Side-chain swaps in a minibinder against Plexin-A3

The target is an IPT/TIG domain of human Plexin-A3, a semaphorin receptor involved in axon guidance.

Target sequence: PTVTRLEPTWSIINGSTAITVSGTHLLTVQEPRVRAKYRGIETTNTCQVINDTAMLCKAPGIFLGRPQPRAQGEHPDEFGFLLDHVQTARSLNRSSFTYY

Starting minibinder, 76 residues: SLSKRKREKLKKELLKEYKKVLKNSKLSPKQRKILKDFVKSDAKDFDYVKDEDLDEVIENNKETLRRIAEIIKSNQ

Predicted structure:
Amino acid sequence: PTVTRLEPTWSIINGSTAITVSGTHLLTVQEPRVRAKYRGIETTNTCQVINDTAMLCKAPGIFLGRPQPRAQGEHPDEFGFLLDHVQTARSLNRSSFTYY
Amino acid sequence: SLSKRKREKLKKELLKEYKKVLKNSKLSPKQRKILKDFVKSDAKDFDYVKDEDLDEVIENNKETLRRIAEIIKSNQ
């Protein structure tokens, strides 16, 4: 299984922003999750597989440690997917996902 | 706040988009349940979305429903 694209590439800080995730062989994944890591704290949400090429995720929230994000946004240290609980993780480049 | 009436209006707009997707798409029973649960989860999640962000989040979720419908259609 692979992840090939996500849309959008942003979320609000508290998460819950819907993300369409494109990929291959997604029906083979038993427990797909989206993950973000920010300043040492990892958060995840379970995704819902629509068909073999698409799944619907909600972005996890991040903990800023301050009341508001910067205007240009915050980048998580890691943003990616766990396509099996023991086998596969995919992380995007740090600048590929933005929290506002 | 003025946000209660606005929040209900935006939730109704999202529900209207969901109904359009159901009407215009050939969805399996499993796919229908996933979308139905997604919309119900959104309604709960919106209570935690700030007033200033709500329009963007709702519009994004409407676009997400449209994208999912197109993906399902293209795979049939």

The site lies mostly on the target's β-strands, where nonpolar Trp10, Ile12, Ala18, Ile50 and Leu56 accompany charged Glu7 and Lys58. The binder faces it with helices 2 and 3 and their connecting loop. All structures and outcomes here are computed, and nothing was measured. Each variant makes swaps in the reference, the best binder so far.

1. The variant p.Asn60Ile + p.Asn61Ile alters helix 3, where Asn60 touches target Pro8 and Trp10 and hydrogen-bonds to the backbone of target Ala18, a residue Asn61 grazes. The binder is now predicted to bind far less readily. No reliable pose emerges, though isoleucine's inability to make that hydrogen bond may contribute.

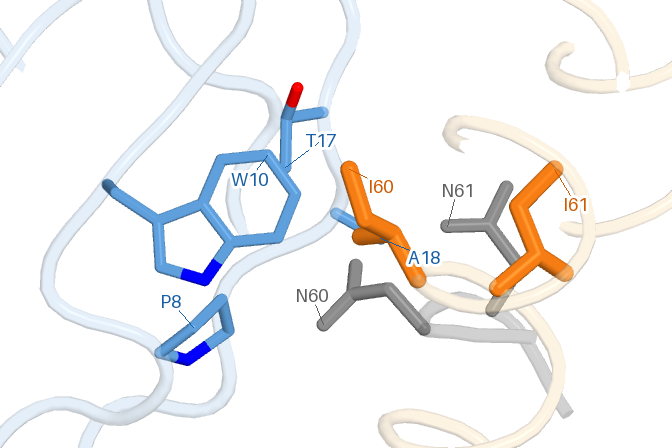
The swaps p.Asn60Ile + p.Asn61Ile, with old side chains gray, new ones orange, and target Pro8, Trp10 and Ala18 blue. Throughout, dashed lines are the polar contacts of just the one model drawn; the text counts only contacts that most of the models share.

2. In p.Glu56Ile + p.Ile71Glu, the outgoing helix 3 residues rest on target Trp10 and Ala54, respectively. Predicted recognition improves slightly, and this becomes the reference. Both contacts persist, and Glu71 hydrogen-bonds to target Thr53. An uncharged neighbour may suit the tryptophan, but either swap could be responsible.

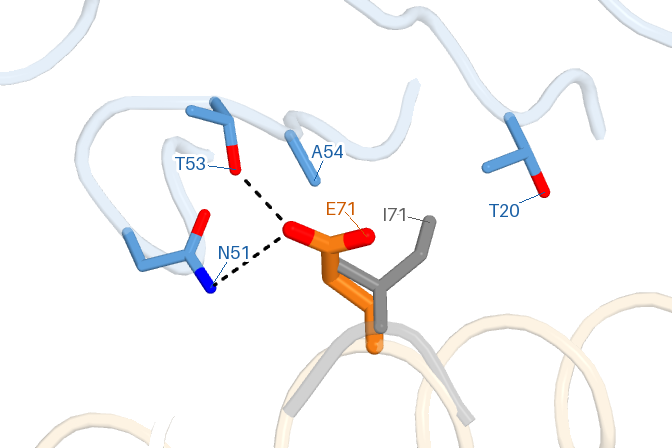
The swap p.Ile71Glu beside target Thr53 and Ala54.

3. With p.Glu71Ile + p.Asn75Asp, helix 3 exchanges the glutamate at target Thr53 and Ala54 and an asparagine brushing target Asn51 and Thr53. According to the model, binding increases, and both swaps are kept. Ile71 again covers Ala54, while Asp75 hydrogen-bonds to Asn51. Either the nonpolar match or the new bond could explain the gain.

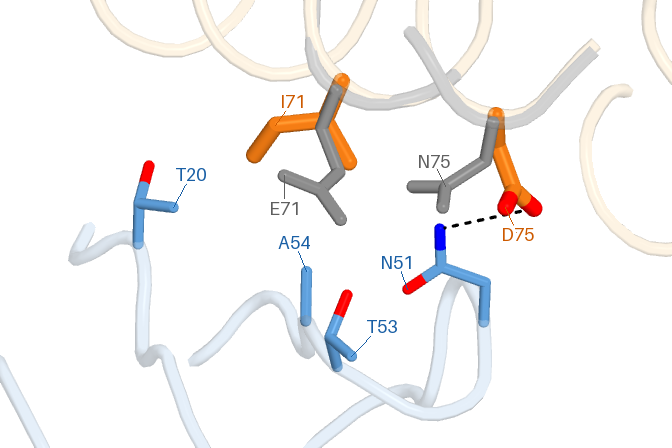
The swaps p.Glu71Ile + p.Asn75Asp near target Asn51, Thr53 and Ala54.

4. The pair p.Lys30Val + p.Ile56Leu replaces a helix 2 lysine skimming target Val49 and the isoleucine on target Trp10. The binder is expected to bind about as before. Val30 makes no lasting contact and Leu56 hardly reaches Trp10, suggesting that neither original contact is essential.

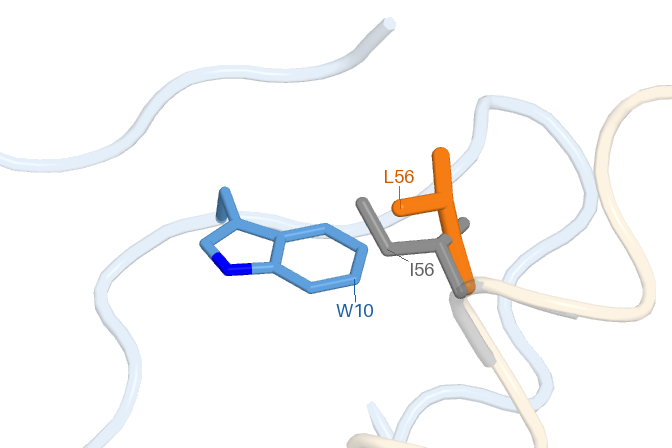
The swap p.Ile56Leu beside target Trp10.

5. In p.Ile56Trp + p.Asn61Thr, the same isoleucine changes along with Asn61, which in this reference hydrogen-bonds to the target's Ala18 backbone. Predicted recognition roughly equals the reference's. Trp56 reaches target Trp10 and Tyr100, while Thr61 only grazes Ala18. Extra aromatic surface apparently offers no net benefit.

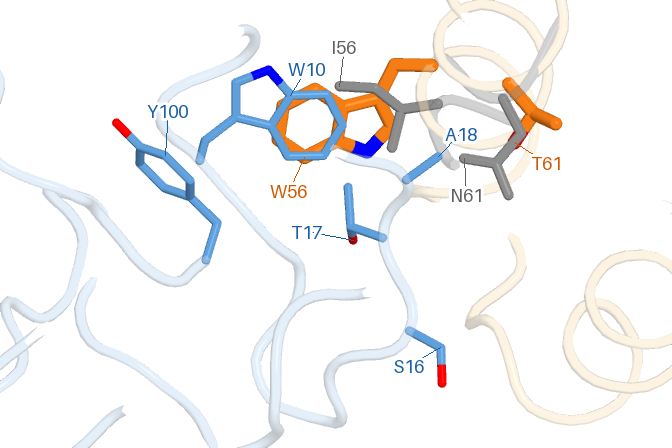
The swaps p.Ile56Trp + p.Asn61Thr with target Trp10, Ala18 and Tyr100.

6. The variant p.Leu10Met + p.Asn61Ala changes a helix 1 leucine outside the interface and the asparagine bonded to target Ala18. Modelled binding is essentially unaffected. Neither new residue holds a target contact, so the Asn61 hydrogen bond appears dispensable.

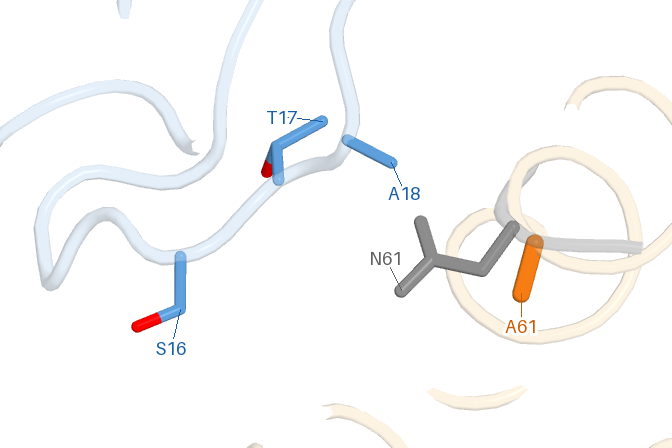
The swap p.Asn61Ala near target Ser16, Thr17 and Ala18.

7. The swaps p.Asp45Glu + p.Ile56Glu replace a helix 2 aspartate, which touches target Ser16 and salt-bridges target Lys58, and the isoleucine on target Trp10. The binder is predicted to bind slightly less readily. Glu45 keeps the bridge and hydrogen-bonds to Ser16, and Glu56 still meets Trp10, but binder Val49 and Val57 leave target Ile12. As variant 2 suggests, glutamate may suit position 56 poorly.

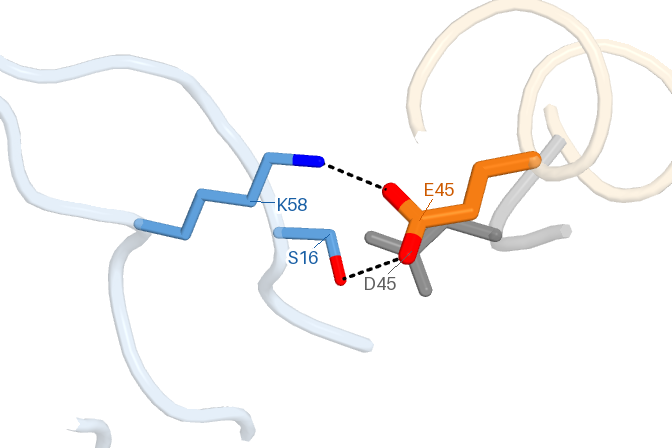
The swap p.Asp45Glu beside target Ser16 and Lys58.

8. In p.Asn60Trp + p.Asn61Trp, both asparagines bonded to the target's Ala18 backbone become aromatic. Predicted recognition is far poorer than in the reference. The binder cannot be placed with confidence, so the cause is uncertain, but the large rings plausibly cannot fit where small amides approach the strand.

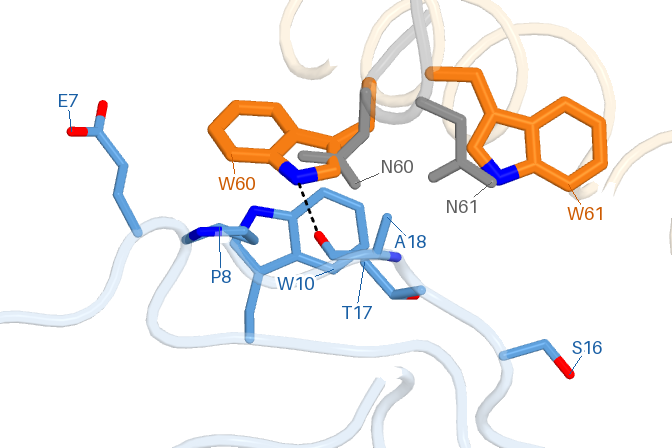
The swaps p.Asn60Trp + p.Asn61Trp with target Pro8, Trp10 and Ala18.

9. The pair p.Ile34Phe + p.Asn60Met changes a helix 2 isoleucine lying against target Gln48 and Ile50, and the asparagine at target Pro8, Trp10 and Ala18. In the model, binding decreases. Phe34 additionally reaches target Leu56, and Met60 touches target Pro8, Trp10 and Thr17 without the Ala18 hydrogen bond. Added packing may not repay that loss, though the phenylalanine could also be costly.

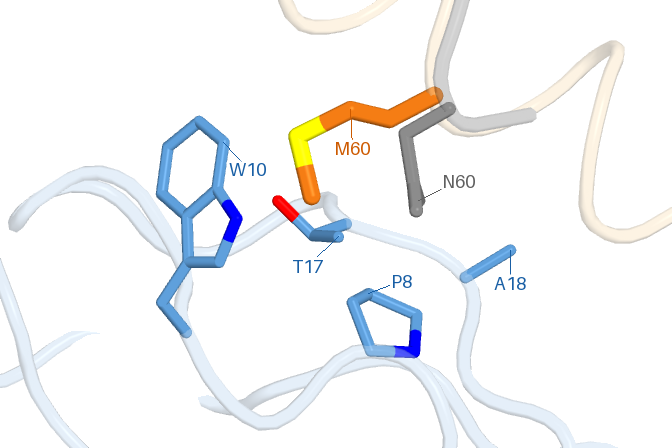
The swap p.Asn60Met among target Pro8, Trp10, Thr17 and Ala18.

10. With p.Ile34Ser + p.Val57Gln, polar groups replace the isoleucine on target Gln48 and Ile50 and a helix 3 valine on target Ile12. The binder is expected to bind slightly less readily. Ser34 hydrogen-bonds to Gln48 but misses Ile50, while Gln57 keeps Ile12 and bonds to target Ser16 and Thr17. Such bonds may gain little because they replace bonds to water.

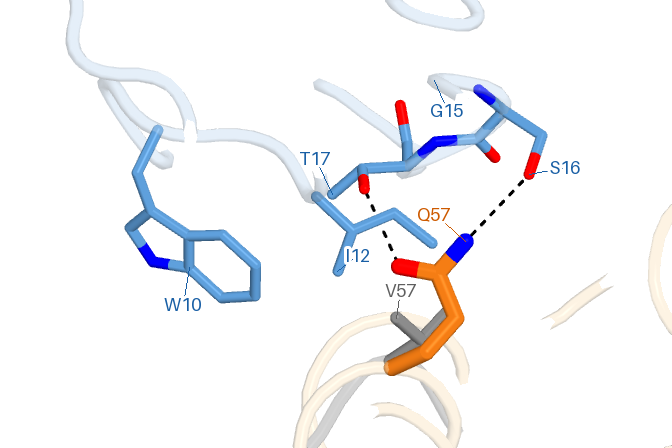
The swap p.Val57Gln near target Ile12, Ser16 and Thr17.

11. In p.Val49His + p.Asp53Ile, the outgoing loop valine and helix 3 aspartate both lean on target Ile12. Predicted recognition is poorer than in the reference. Both replacements still touch Ile12, so local contacts do not explain the result. Elsewhere, binder Ile34 loses target Ile50.

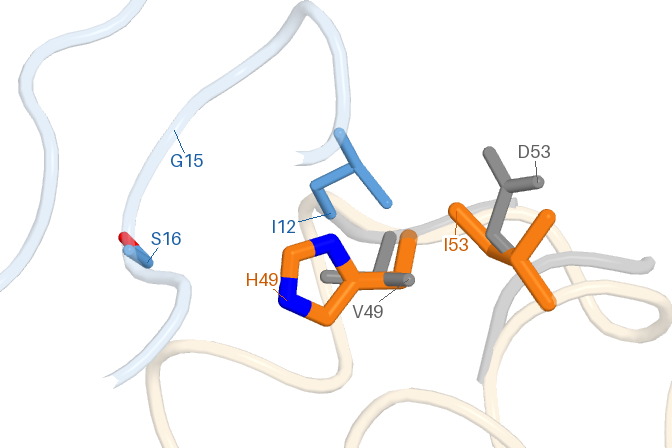
The swaps p.Val49His + p.Asp53Ile beside target Ile12.

12. The variant p.Gln31Val + p.Ile34His alters helix 2, where Gln31 hydrogen-bonds to the target's Ile50 backbone and Ile34 covers target Gln48 and Ile50. According to the model, binding decreases. Val31 scarcely reaches the target, and His34 bonds to Gln48 but leaves Ile50. Losing both holds on Ile50 is a likely cause.

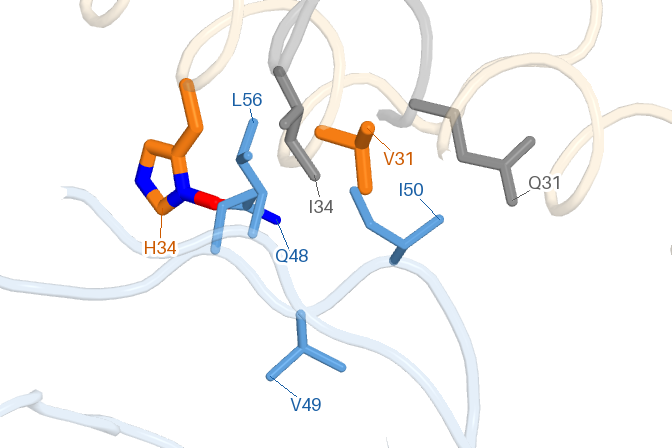
The swaps p.Gln31Val + p.Ile34His near target Gln48 and Ile50.

13. The swaps p.Lys50Ser + p.Ile68Val shorten a loop lysine brushing target Pro67 and Gln68 and a helix 3 isoleucine on target Ile50. The binder is predicted to bind much as before. Ser50 has no stable contact, and Val68 still reaches Ile50, so a smaller nonpolar group seems sufficient there.

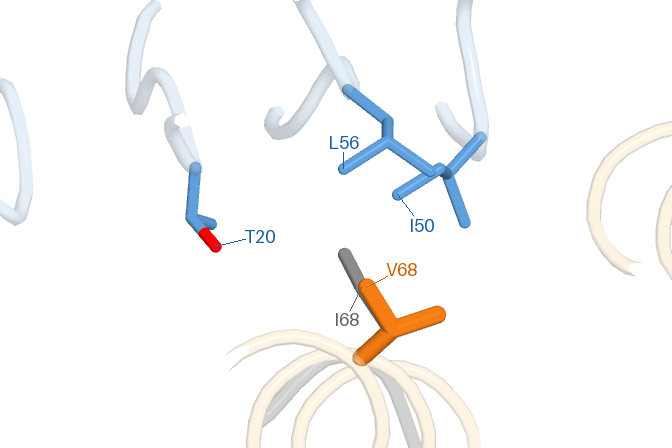
The swap p.Ile68Val with target Thr20, Ile50 and Leu56.

14. In p.Asn61Trp + p.Ile71Phe, rings replace the residues at target Ala18 and Ala54. Predicted recognition falls below the reference's. Trp61 touches Ala18 without a hydrogen bond, and Phe71 spans target Thr20 and Ala54. Since alanine is tolerated at 61, bulk at either position is a likelier cause than the missing bond.

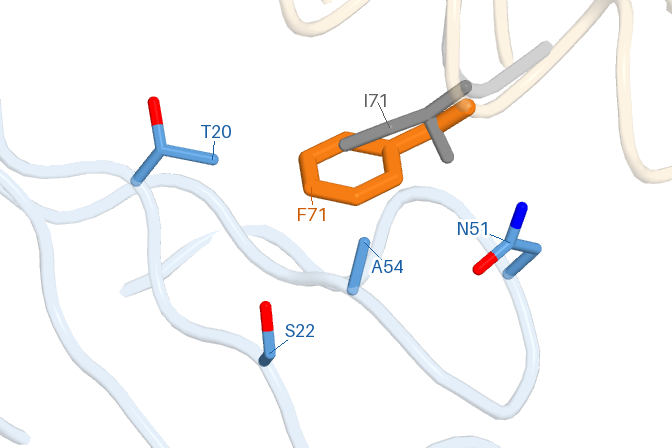
The swap p.Ile71Phe beside target Thr20 and Ala54.

15. The pair p.Asp42Leu + p.Val49Tyr replaces a helix 2 aspartate salt-bridged to target Lys58 and the loop valine on target Ile12. Modelled binding increases, making this the reference. Leu42 settles against target Ala18, while Tyr49 contacts target Ile12 and Ser16 and hydrogen-bonds to the latter's backbone. Together these may outweigh the lost bridge, especially as binder Asp45 still pairs with Lys58.

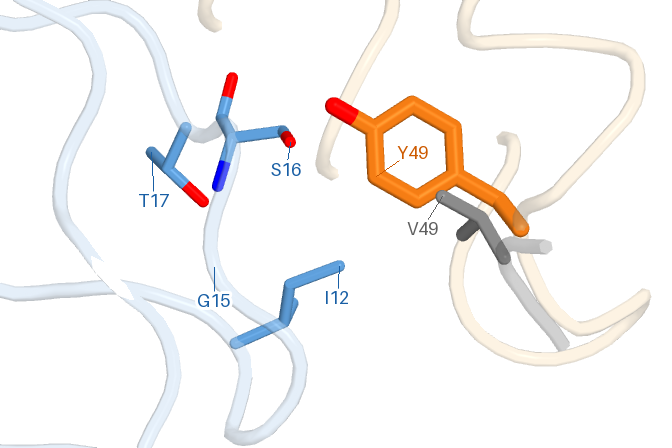
The swap p.Val49Tyr near target Ile12 and Ser16.

16. The variant p.Lys4Glu + p.Ile56Pro changes a helix 1 lysine with no steady target partner and the isoleucine on target Trp10. The binder is expected to bind about as readily. Glu4 stays off the interface and Pro56 only skims Trp10, again implying that close packing at 56 is optional.

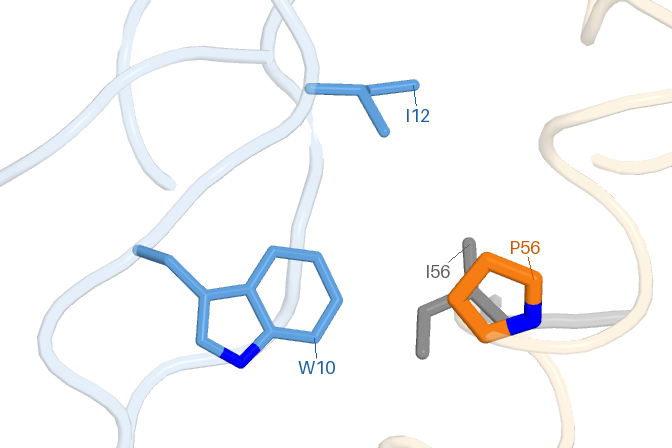
The swap p.Ile56Pro with target Trp10 and Ile12.

17. In p.Ser41Asp + p.Arg67Thr, the outgoing helix 2 serine hydrogen-bonds to target Lys58, and the helix 3 arginine salt-bridges target Glu7 and bonds to its backbone and to target Thr20. Predicted recognition about matches the reference's. Asp41 hardly meets Lys58, and Thr67 merely rests on Thr20. The lost polar links may contribute little net stability.

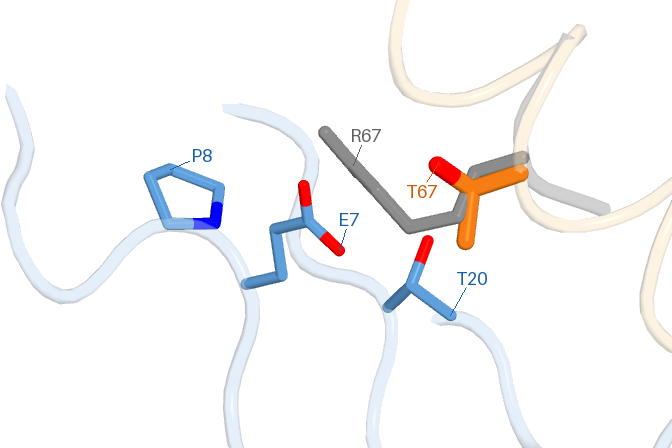
The swap p.Arg67Thr near target Glu7 and Thr20.

The best design overall is variant 15, which carries p.Asp42Leu + p.Val49Tyr + p.Glu56Ile + p.Asn75Asp. Its predicted binding is far better than the start's, and its interface is modelled with confidence.

Final sequence: SLSKRKREKLKKELLKEYKKVLKNSKLSPKQRKILKDFVKSLAKDFDYYKDEDLDIVIENNKETLRRIAEIIKSDQ

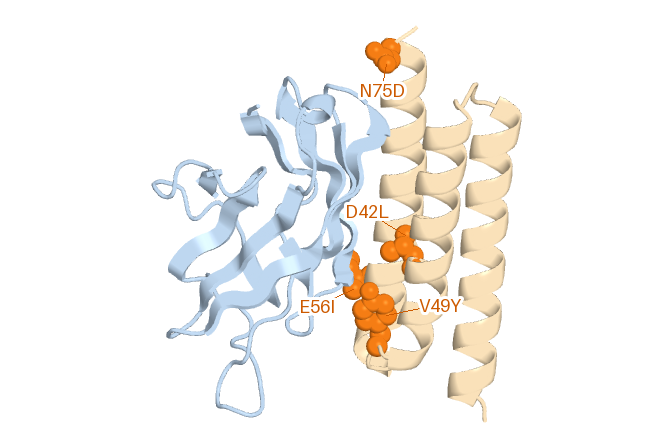
The final complex, with the target pale blue, the binder pale orange, and side chains that differ from the start as orange spheres.

The predictions favor a binder that combines hydrogen bonds to the target's backbone with nonpolar cover. Binder Asn60 and Gln31 supply such bonds at target Ala18 and Ile50. Binder Ile34, Ile68 and Ile72 surround target Ile50, Ile71 covers target Ala54, and Phe38 spans target Ala18, Leu56 and Lys58, with binder Asp45 pairing with that lysine. Leu42 with Tyr49, and Ile71 with Asp75, are favored as pairs, since neither partner is tested alone.

Binder position 56 accepts varied uncharged residues, and 61 accepts small ones. With the same caution about paired swaps, the predictions argue against replacing Asn60, placing glutamate at 56, using polar or aromatic residues at 34, or putting large rings at 61 and 71.